# Redesigning a nanobody against thiamine-phosphate synthase

The target was thiamine-phosphate synthase from Bacillota.

Target sequence: MTKEEHVKHLLEDPVYAIMGNEELCLGRSNMDVAKELIAAGVTIIQYREKHKKWRAKYEETKAIAQLCHDHNVTFIMNDSTDLAIACGADGIHVGQDDAPAQIVRQLAGPDVFIGVSTNTIDEMKQALADGADYVGFGPMFPTQSKKDADEVVTPEAKAYALHYELPVVTIGGVSLENIRSLYDEGFRSFAMISAIVGQKDIKGAVEKIRQTLGC

Starting nanobody, numbered sequentially along the chain: QVQLVESGGGSVQAGGSLRLSCAASGNTFRIRAMGWFRQGPGKEREGVASIRLDDGITYYTDSVKGRFTISQDNAKNTIYLQMNSLKPEDTAMYFCAGMLFAGLLTFRPEYFIYWGRGTQVTVSS

Predicted starting complex, target first:
């Protein structure tokens, strides 16, 4: 897949699915969740798993990456550049304390699709300068899961993000109940974990989101 | 689906003018920015001008500044490129493109996910 196809997957469908934490997926295996996401017509999936050791993650993500590629789904690895290369991920998503996008590109090559987590205008400016392909921007709403008491993005940062030079994926507390307000402000891509993979009926959850947004 | 259809191309002598149009149809409400690219014989495709649809802010590549004007008609889902003081080096296939975010400075083709078929502009000496 080309970078153009990854951008299309990122923006044309509003759903950016994050998976990998089986505790948040009602006890389903990550492979089964990936199959359900693909069956729901999701076109971009991030694997974000924080507890398994490298070899266990590698075996799992090599299989999931192959499944994604067989169905023309963009597969994004969270944090780990070496694991992303080893499993054949299309892209890598890094936070502010991870390898900067310039280094990720040096290691993984010119065609890797790189996302960077951001909260502030300065972070978004730096991500652009570092050669990111898109940014995650959040938290958009209060959320329980972030250390460091990450504050909801400021109105000024939101205004900046709406005209940012790269694609913006909103994240942090996004759900069926609030996603329309973000859409009405002008956001187009929405990263979600529990709102999708935390649902018993993943396909139904994705359909409701698309209907809500007129997609 | 989104469709973009260019029109208004043709042949003109140097110093002349042409006005290109690009009509968008289908599911167009998601488009946040549109622009014009061009590709001359044996050359890479390059950005020409772009416009943010929500506020009308524009950007131009340096070689067309002061000669070309991009504009929009929101009621018709159409953008225009007024090309004045045309030069032989403006000869190219001109493509309309659409983008689902509002970054004007990118001119990276991979970020424009909707493309028209193009319209030919030929400027003779």
């Amino acid at each position: 897949m080309t970078k153009e196809e990854h951008v299309k997957h990122l923006l044309e469908d509003p759903v950016y699915a994050i998976m990998g934490n089986e505790e948040l997926c009602l006890g389903r295996s990550n492979m089964d969740v990936a199959k359900e996401l693909i069956a729901a017509g999701v076109t971009i999936i991030q694997y974000r798993e924080k507890h398994k050791k490298w070899r266990a993650k590698y075996e799992e993500t090599k299989a999931i990456a192959q499944l994604c590629h067989d169905h023309n789904v963009t597969f994004i690895m969270n944090d780990s550049t070496d694991l992303a290369i080893a499993c054949g991920a299309d892209g890598i998503h890094v936070g502010q304390d991870d390898a900067p996008a310039q280094i990720v590109r040096q290691l993984a090559g010119p065609d890797v699709f790189i996302g960077v987590s951001t909260n502030t205008i300065d972070e978004m400016k730096q991500a652009l300068a570092d050669g990111a392909d898109y940014v995650g921007f959040g938290p958009m709403f209060p959320t329980q899961s972030k250390k460091d008491a990450d504050e909801v993005v400021t109105p000024e940062a939101k205004a900046y993000a709406l005209h940012y030079e790269l694609p913006v994926v909103t994240i942090g507390g996004v759900s069926l109940e609030n996603i329309r307000s973000l859409y009405d402000e002008g956001f187009r891509s929405f990263a979600m974990i529990s709102a999708i993979v935390g649902q018993k009926d993943i396909k139904g959850a994705v359909e409701k989101i698309r209907q809500t947004l007129g997609c | 689906q989104v469709q973009l259809v260019e029109s208004g191309g043709g042949s003109v002598q140097a110093g002349g003018s042409l006005r290109l149009s690009c009509a968008a149809s289908g599911n167009t409400f998601r488009i946040r920015a549109m622009g014009w690219f061009r590709q001359g014989p044996g050359k890479e495709r390059e950005g020409v001008a772009s416009i943010r649809l929500d506020d009308g802010i524009t950007y131009y590549t340096d070689s067309v500044k002061g000669r070309f004007t991009i504009s929009q008609d929101n009621a018709k889902n159409t953008i225009y490129l007024q090309m004045n003081s045309l030069k032989p080096e403006d000869t190219a296939m001109y493509f309309c493109a659409g983008m689902l975010f509002a970054g004007l400075l990118t001119f990276r083709p991979e970020y424009f996910i909707y493309w028209g078929r193009g319209t030919q502009v030929t400027v003779s000496s």

All structures and binding effects described here were computed, not measured in a laboratory.

## Trial 1: Arg32 to Asn, Phe101 to Leu

The nanobody's Arg32, in CDR1, hydrogen-bonded to the backbone of target Gly186. Its Phe101, in CDR3, rested against target Leu11, Glu165, Leu166 and Pro167. With Asn and Leu in their places, predicted engagement fell far below that of the starting design, which remained the current lead.

No reliable binding position emerged. Both side chains were smaller, so lost reach or lost hydrophobic coverage could have been responsible.

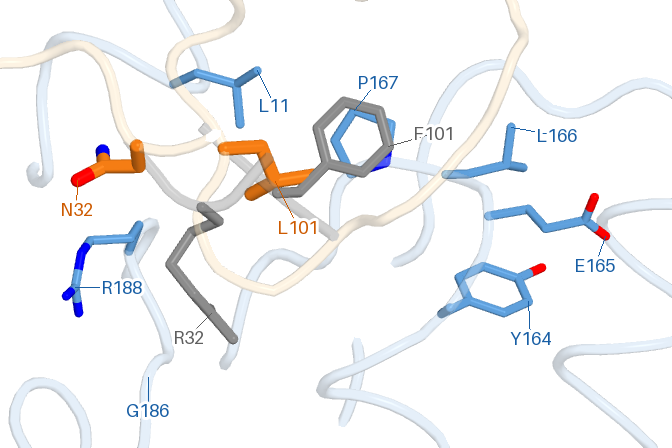
Arg32 to Asn and Phe101 to Leu near target Leu11, Leu166 and Gly186, with old side chains gray, new ones orange and target residues blue. The close-ups each come from a single predicted structure, whose polar contacts are dashed; the text follows the consensus of the predictions, so the two can differ.

## Trial 2: Arg108 to Tyr

Arg108, in CDR3, only grazed target Leu166. When it became Tyr, contact with the target was expected to weaken, and the replacement was dropped.

Tyr108 found no lasting partner. Binder Phe29 and Gly103 gained backbone hydrogen bonds, but Tyr111 lost its bond to the backbone of target Asp133, suggesting that this peripheral position influenced how the loop sat.

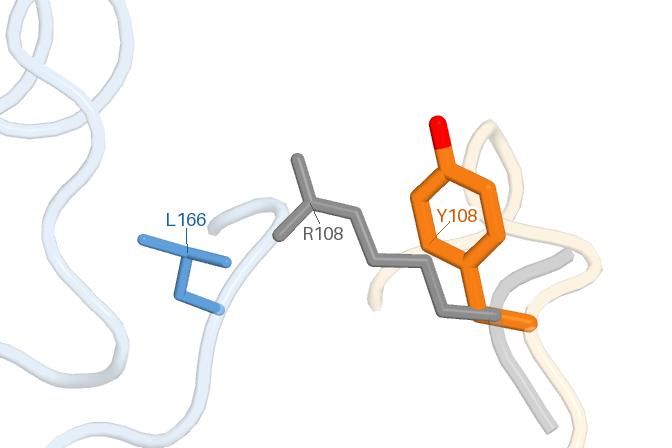
Arg108 to Tyr beside target Leu166.

## Trial 3: Leu100 to Gln, Phe101 to Asp

These CDR3 neighbors both touched target Leu11, with Leu100 also reaching Glu12 and Phe101 covering Glu165 through Pro167. Replacing them with Gln and Asp was predicted to weaken binding severely, so the lead stood.

The variant could not be placed with confidence. A charged Asp would probably suit the largely nonpolar patch poorly, though its effect could not be separated from that of Gln.

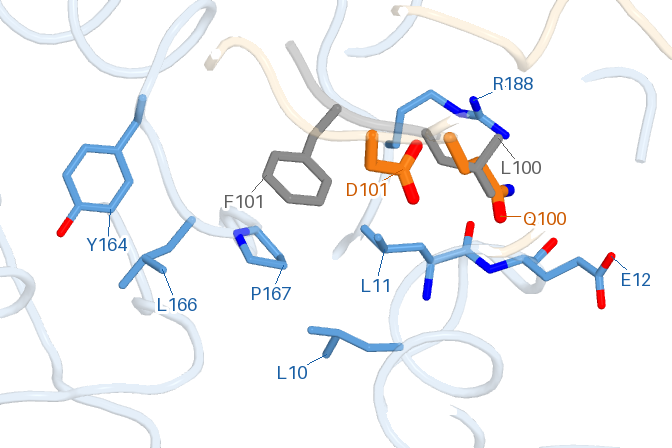
Leu100 to Gln and Phe101 to Asp, overlaid on the earlier design's pose near target Leu11, Glu12, Leu166 and Pro167.

## Trial 4: Leu105 to Phe, Thr106 to Val

Both CDR3 residues hydrogen-bonded through their backbones to target Glu165, and Leu105 also leaned on it. With Phe and Val installed, modelled engagement was reduced, and neither was kept.

Val106 packed against Glu165 and Phe105 just brushed it, but the hydrogen bonds were gone. Side chains can alter backbone shape, and this pair may have shifted the loop out of alignment.

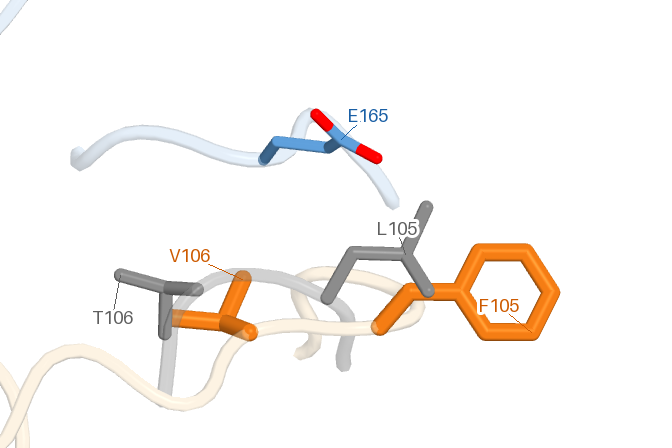
Leu105 to Phe and Thr106 to Val around target Glu165.

## Trial 5: Leu104 to Ile, Glu110 to Tyr

In CDR3, the backbone of Leu104 bonded to target Glu165, while Glu110 lay against Lys3 and Glu4 on the target's N-terminal helix. When they became Ile and Tyr, contact was expected to strengthen, and this variant became the lead.

Ile104 only skimmed Glu165, but Tyr110 extended the helix contact to Val7 and hydrogen-bonded to target Asp133. Binder Arg30, Arg32 and Gly103 gained bonds to the backbones of target Leu11, Leu162 and Tyr164, respectively. Removing a negative charge beside Glu4 plausibly helped, although neither replacement was tested alone.

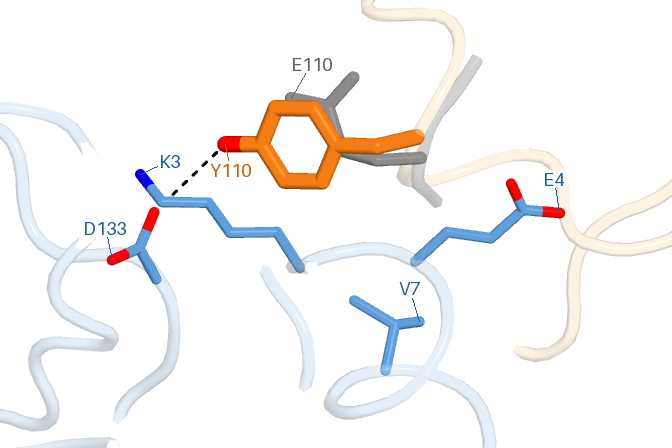
Glu110 to Tyr among target Lys3, Glu4, Val7 and Asp133.

## Trial 6: Phe101 to Trp, Tyr110 to Asp

Phe101 covered the patch around target Leu11 and Pro167, and Tyr110 linked the target's helix to Asp133. Switching them to Trp and Asp was predicted to weaken binding sharply, and the pair was discarded.

Trp101 reached target Val7 but left Glu165, while Asp110 retained only a faint touch on Glu4. Binder Arg32 and Gly103 lost their new bonds, and Arg32 sat near the like-charged target Arg188. An oversized ring, an acid facing an acid, or both could explain the decline.

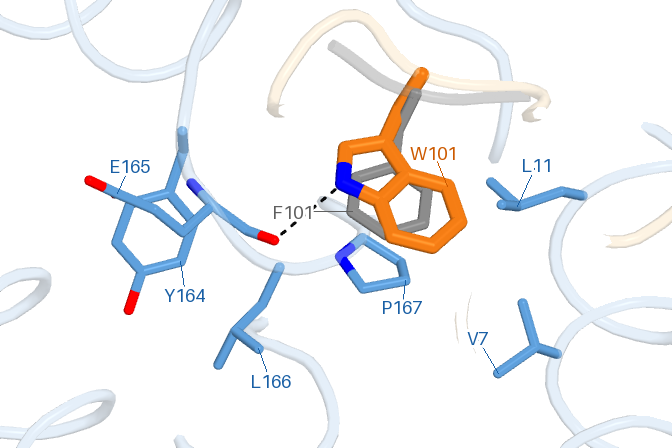
Phe101 to Trp near target Val7, Leu11, Leu166 and Pro167.

## Trial 7: Ile113 to Leu

Ile113, late in CDR3, packed against target Val7, Lys8 and Glu12. With Leu there, computed engagement improved over the current lead, and the replacement was carried forward.

Leu113 sat on Val7 and Lys8 without adding a partner, so the contacts did not explain the gain. Its branch point, farther from the backbone, may have fitted the helix more comfortably.

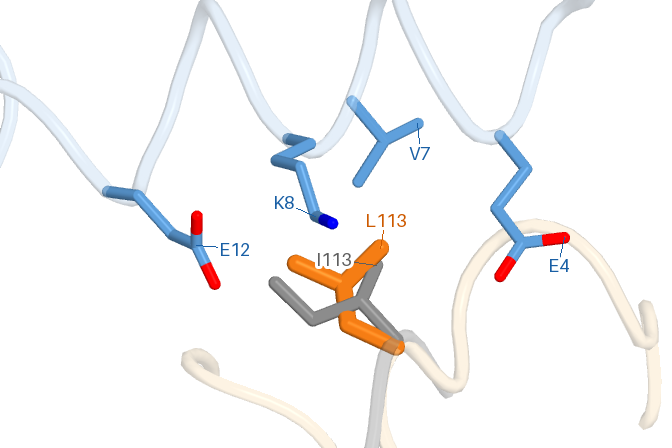
Ile113 to Leu beside target Glu4, Val7, Lys8 and Glu12.

## Trial 8: Tyr111 to Gln

Tyr111, in CDR3, lay across target Val7, Leu166 and Pro167 and bonded to the backbone of Asp133. When it became Gln, binding was expected to stay about the same, and the lead kept Tyr.

Gln111 made only glancing contacts with Val7, Glu165 and Leu166, while binder Arg52 gained a hydrogen bond to target His163. The ring apparently mattered less than its contacts implied, or the new bond compensated.

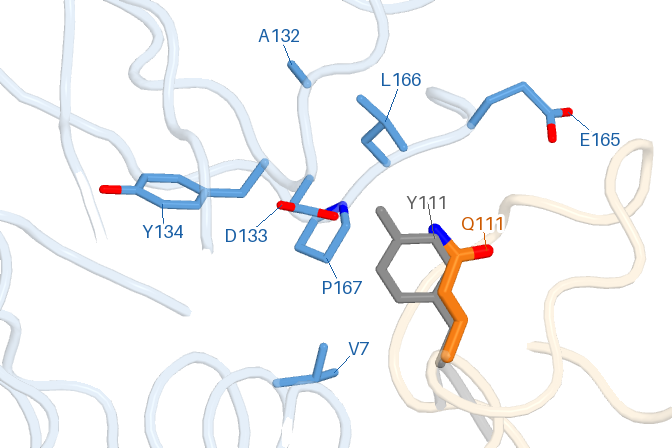
Tyr111 to Gln near target Val7, Asp133, Leu166 and Pro167.

## Trial 9: Phe29 to Ser, Leu105 to Lys

In the current lead, CDR1's Phe29 had no consistent target contact, while Leu105 packed on target Glu165 and bonded to it through the backbone. Replacing them with Ser and Lys was predicted to improve binding, giving a new lead.

Ser29 also stayed clear of the target. Lys105 preserved both interactions with Glu165, and binder Arg52 gained a bond to target His163. A positive charge near Glu165 may have helped, but no salt bridge appeared, and Ser29 could share the credit.

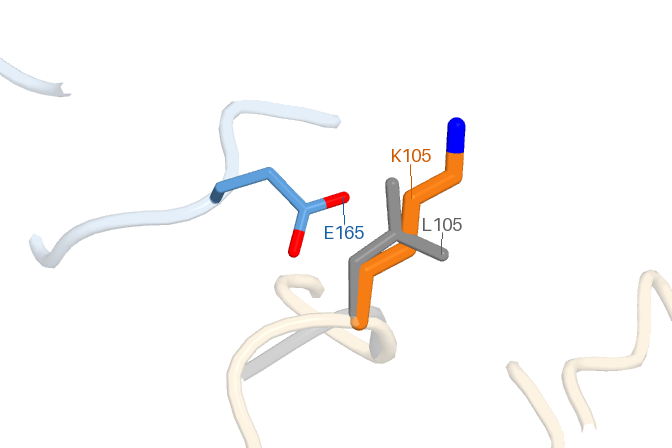
Leu105 to Lys beside target Glu165.

## Trial 10: Arg52 to His, Leu113 to Asp

Arg52, in CDR2, packed against and hydrogen-bonded to target His163. Leu113 touched target Val7, Lys8 and, in this lead, Glu12. With His and Asp substituted, predicted engagement dropped steeply, and both were rejected.

The model found no dependable pose. Asp would have put a charge against nonpolar Val7 and near Glu12, while His may have lacked arginine's reach.

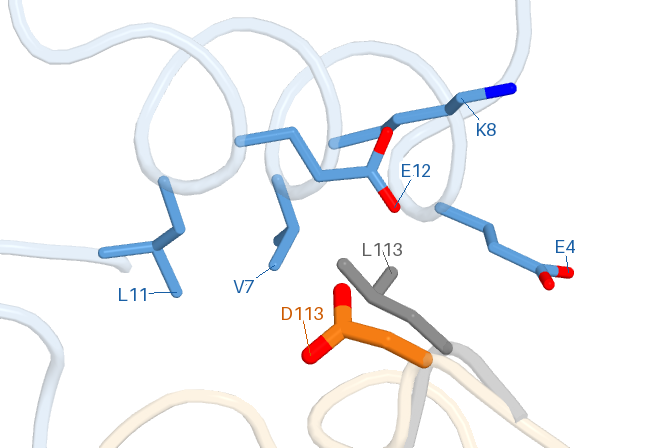
Leu113 to Asp, overlaid on the earlier design's pose near target Val7, Lys8 and Glu12.

## Trial 11: Arg30 to His, Tyr114 to Leu

CDR1's Arg30 bonded to the backbones of target Leu11 and Glu12 and packed on Glu12, to which CDR3's Tyr114 also hydrogen-bonded. When they became His and Leu, binding was expected to hold roughly steady, and the lead was unchanged.

His30 only brushed target Tyr183, Leu114 had no stable contact, and binder Leu100 came away from Glu12. These interactions seemed dispensable, perhaps because water competes well for exposed polar groups.

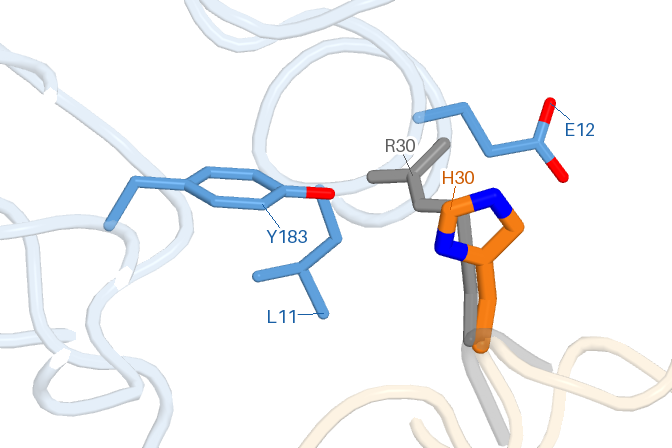
Arg30 to His with target Leu11, Glu12 and Tyr183.

## Trial 12: Leu100 to Thr, Tyr110 to Ser

Leu100 rested on target Leu11 and Glu12, while Tyr110 covered Lys3, Glu4 and Val7 and bonded to Asp133. Replacing them with Thr and Ser had little predicted effect on binding, and neither was adopted.

Thr100 met target Arg188, and Ser110 bonded to Glu4 and touched Lys8. In CDR1, Asn27 gained a bond to target Gly214, and Ser29 to Tyr183 and Arg188. These may have offset the losses, which included binder Ile104's backbone bond to target Glu165, present in the lead.

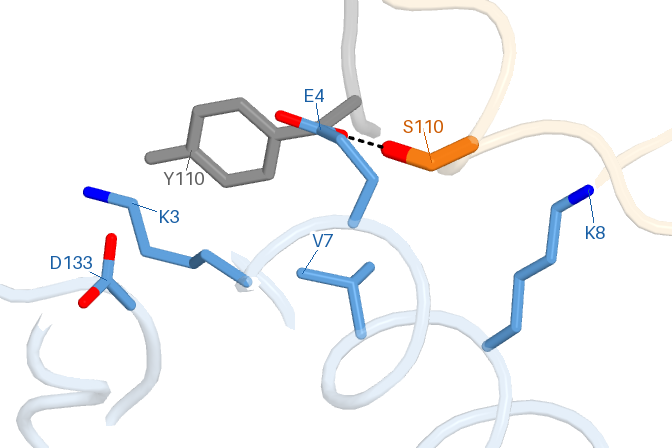
Tyr110 to Ser among target Lys3, Glu4, Val7, Lys8 and Asp133.

## Trial 13: Ala102 to Glu

Ala102, in CDR3, sat against target His163. With Glu there, modelled engagement was comparable to that of the current lead, which kept Ala.

Glu102 packed on His163 and hydrogen-bonded to it, but binder Arg52 and Asp54 lost their own bonds to that residue. The histidine seemed simply to have traded partners.

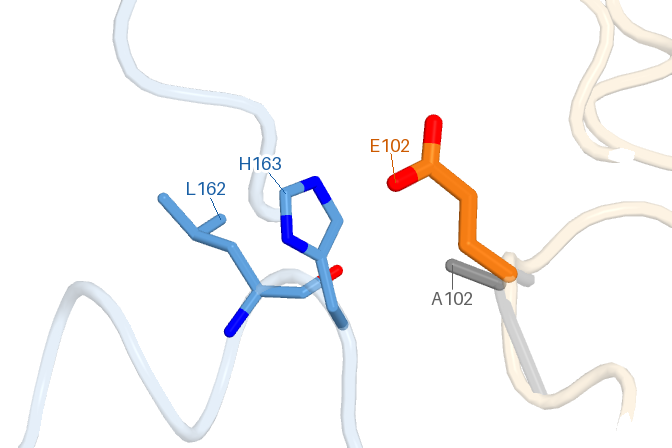
Ala102 to Glu beside target Leu162 and His163.

## Trial 14: Tyr111 to Glu, Leu113 to Phe

Both residues touched target Val7, with Tyr111 extending to Asp133, Leu166 and Pro167, and Leu113 to Lys8 and Glu12. When they became Glu and Phe, contact was expected to weaken greatly, so the lead stayed.

Glu111 hardly reached Leu166 and Pro167. Phe113 added target Leu11, but binder Tyr114 lost its bond to Glu12. Since Gln had been tolerated at 111, the new charge or crowding by Phe113 seemed likelier causes than the loss of tyrosine.

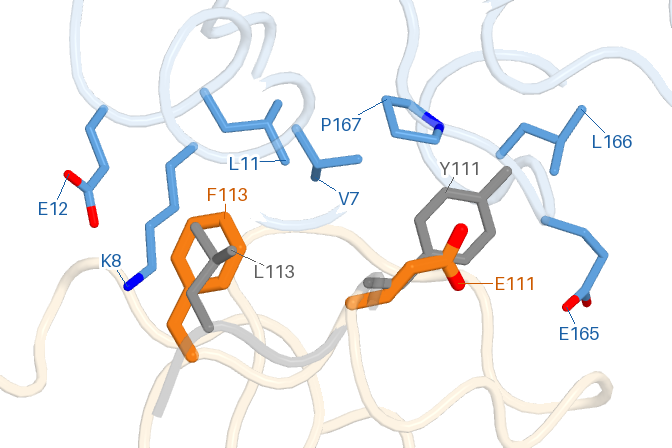
Tyr111 to Glu and Leu113 to Phe near target Val7, Leu11, Glu12, Leu166 and Pro167.

## Trial 15: Arg32 to Met, Arg52 to Leu

Arg32 hydrogen-bonded to the backbone of target Leu162, and Arg52 to neighboring His163. Replacing them with Met and Leu was predicted to weaken binding, and both arginines stayed.

Met32 only grazed target Gly186 and Arg188, and Leu52 scarcely met His163. Binder Asp54 and Ile104 also lost their bonds, though Thr106 gained one to the backbone of target Glu165. Nonpolar side chains probably could not replace the arginines as donors at this helix end.

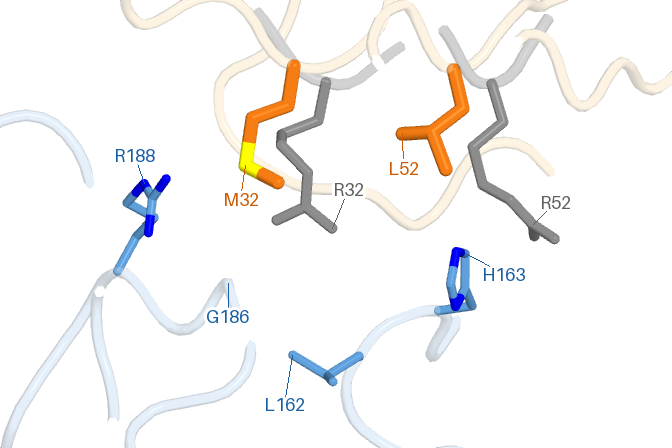
Arg32 to Met and Arg52 to Leu near target Leu162, His163, Gly186 and Arg188.

## Trial 16: Asp54 to His, Leu100 to Tyr

Asp54, in CDR2, hydrogen-bonded to target His163, and Leu100 packed on target Leu11 and Glu12. With His and Tyr in place, computed engagement fell far below the lead's, and the variant was set aside.

Tyr100 kept the same partners, but His54 made no lasting contact and binder Arg52 lost its bond to His163. Unlike in trial 13, no new bond to the histidine compensated. That may have been costly, though tyrosine's bulk could also have contributed.

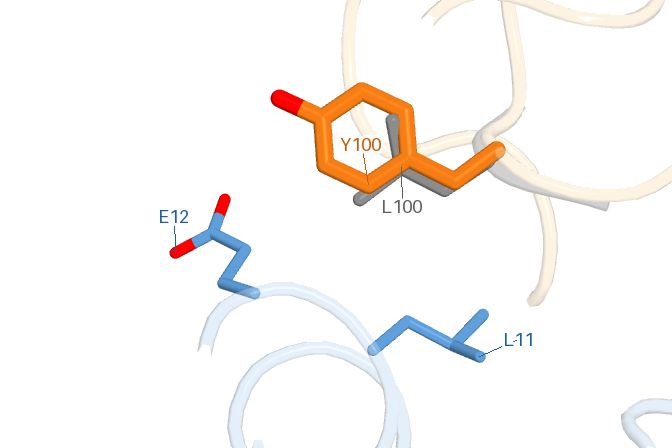
Leu100 to Tyr against target Leu11 and Glu12.

## Trial 17: Phe101 to Tyr, Thr106 to Ala

Phe101 lay on target Leu11 and Glu165 through Pro167, whereas Thr106 only lightly touched target Leu128 and Glu165. When they became Tyr and Ala, contact was expected to weaken substantially, and neither was retained.

Tyr101 held only Leu11 and Pro167, and Ala106 skimmed Glu165. Binder Arg30 and Leu100 lost their packing on target Glu12, while Arg30 and Arg32 picked up target Arg188 and Gly186, respectively. The added hydroxyl may have disturbed the fit, but Ala106 could not be ruled out.

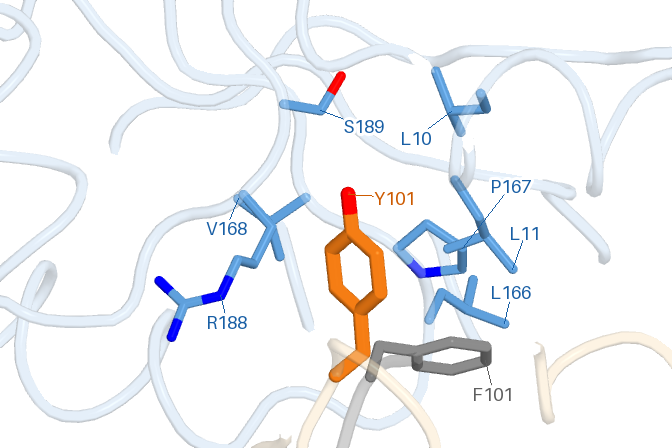
Phe101 to Tyr near target Leu11, Leu166, Pro167 and Arg188.

## Trial 18: Phe101 to Tyr

Here Phe101, on its patch of target Leu11, Glu165, Leu166 and Pro167, became Tyr with no other change. This replacement was predicted to weaken binding severely, and Phe stayed.

Tyr101 kept those partners, and binder Leu113 gained target Leu11. However, Arg30 and Leu100 again lost their packing on target Glu12, and Ile104 lost its bond to target Glu165. A single hydroxyl was enough, probably because this snug, nonpolar site could not accommodate it without shifting nearby residues.

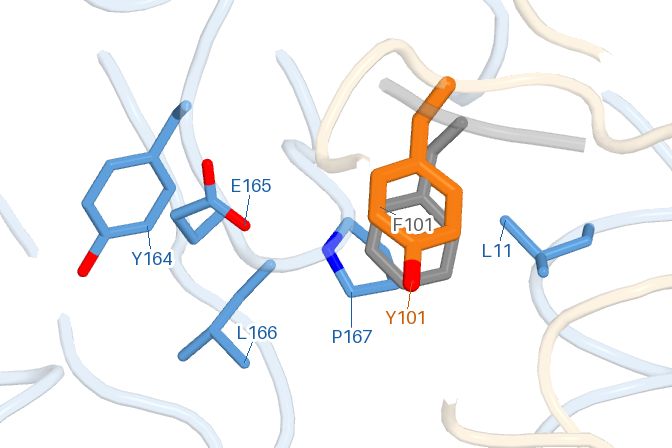
Phe101 to Tyr among target Leu11 and Tyr164 through Pro167.

## The final design

The best design was the lead from trial 9, carrying Phe29 to Ser, Leu104 to Ile, Leu105 to Lys, Glu110 to Tyr and Ile113 to Leu. Its interface was confidently modelled, and it was predicted to bind far better than the starting nanobody.

Final sequence: QVQLVESGGGSVQAGGSLRLSCAASGNTSRIRAMGWFRQGPGKEREGVASIRLDDGITYYTDSVKGRFTISQDNAKNTIYLQMNSLKPEDTAMYFCAGMLFAGIKTFRPYYFLYWGRGTQVTVSS

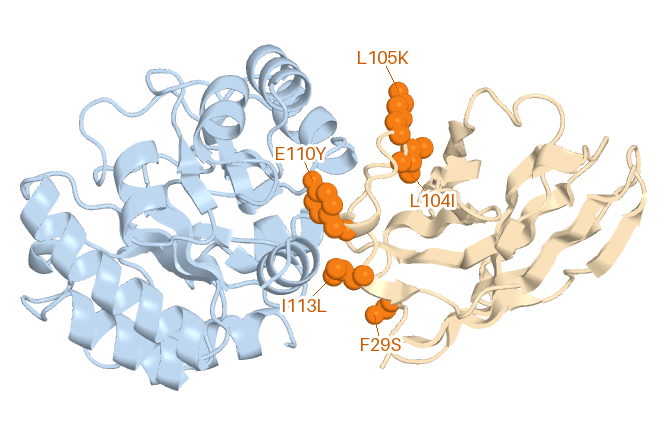
The final complex, with the target pale blue, the nanobody pale orange and side chains that differ from the start as orange spheres.

## What this target wants from a binder

Above all, the predictions favored Phe at binder position 101, against target Leu11, Leu166 and Pro167. Every variant that changed it fared far worse, though only Tyr was tested alone.

Along the target's N-terminal helix, they favored Leu at 113 and an uncharged residue at 110, either Tyr or, alongside Thr100, Ser. Position 111 accepted Tyr or Gln. Paired replacements that introduced an acid at 110, 111 or 113 all did poorly, as did those placing a larger ring at 100 or 113.

Around target Leu162 and His163, the predictions favored hydrogen-bonding side chains, supplied by binder Arg32, Arg52 and Asp54. They also favored keeping the backbone of binder residues 103 to 105 against target Tyr164 and Glu165, with Lys suiting 105. Arg at 108 was preferred to Tyr, and it bonded to the backbone of target Ala132 in the final design. Binder Arg30 and Tyr114, near target Glu12, looked the most expendable.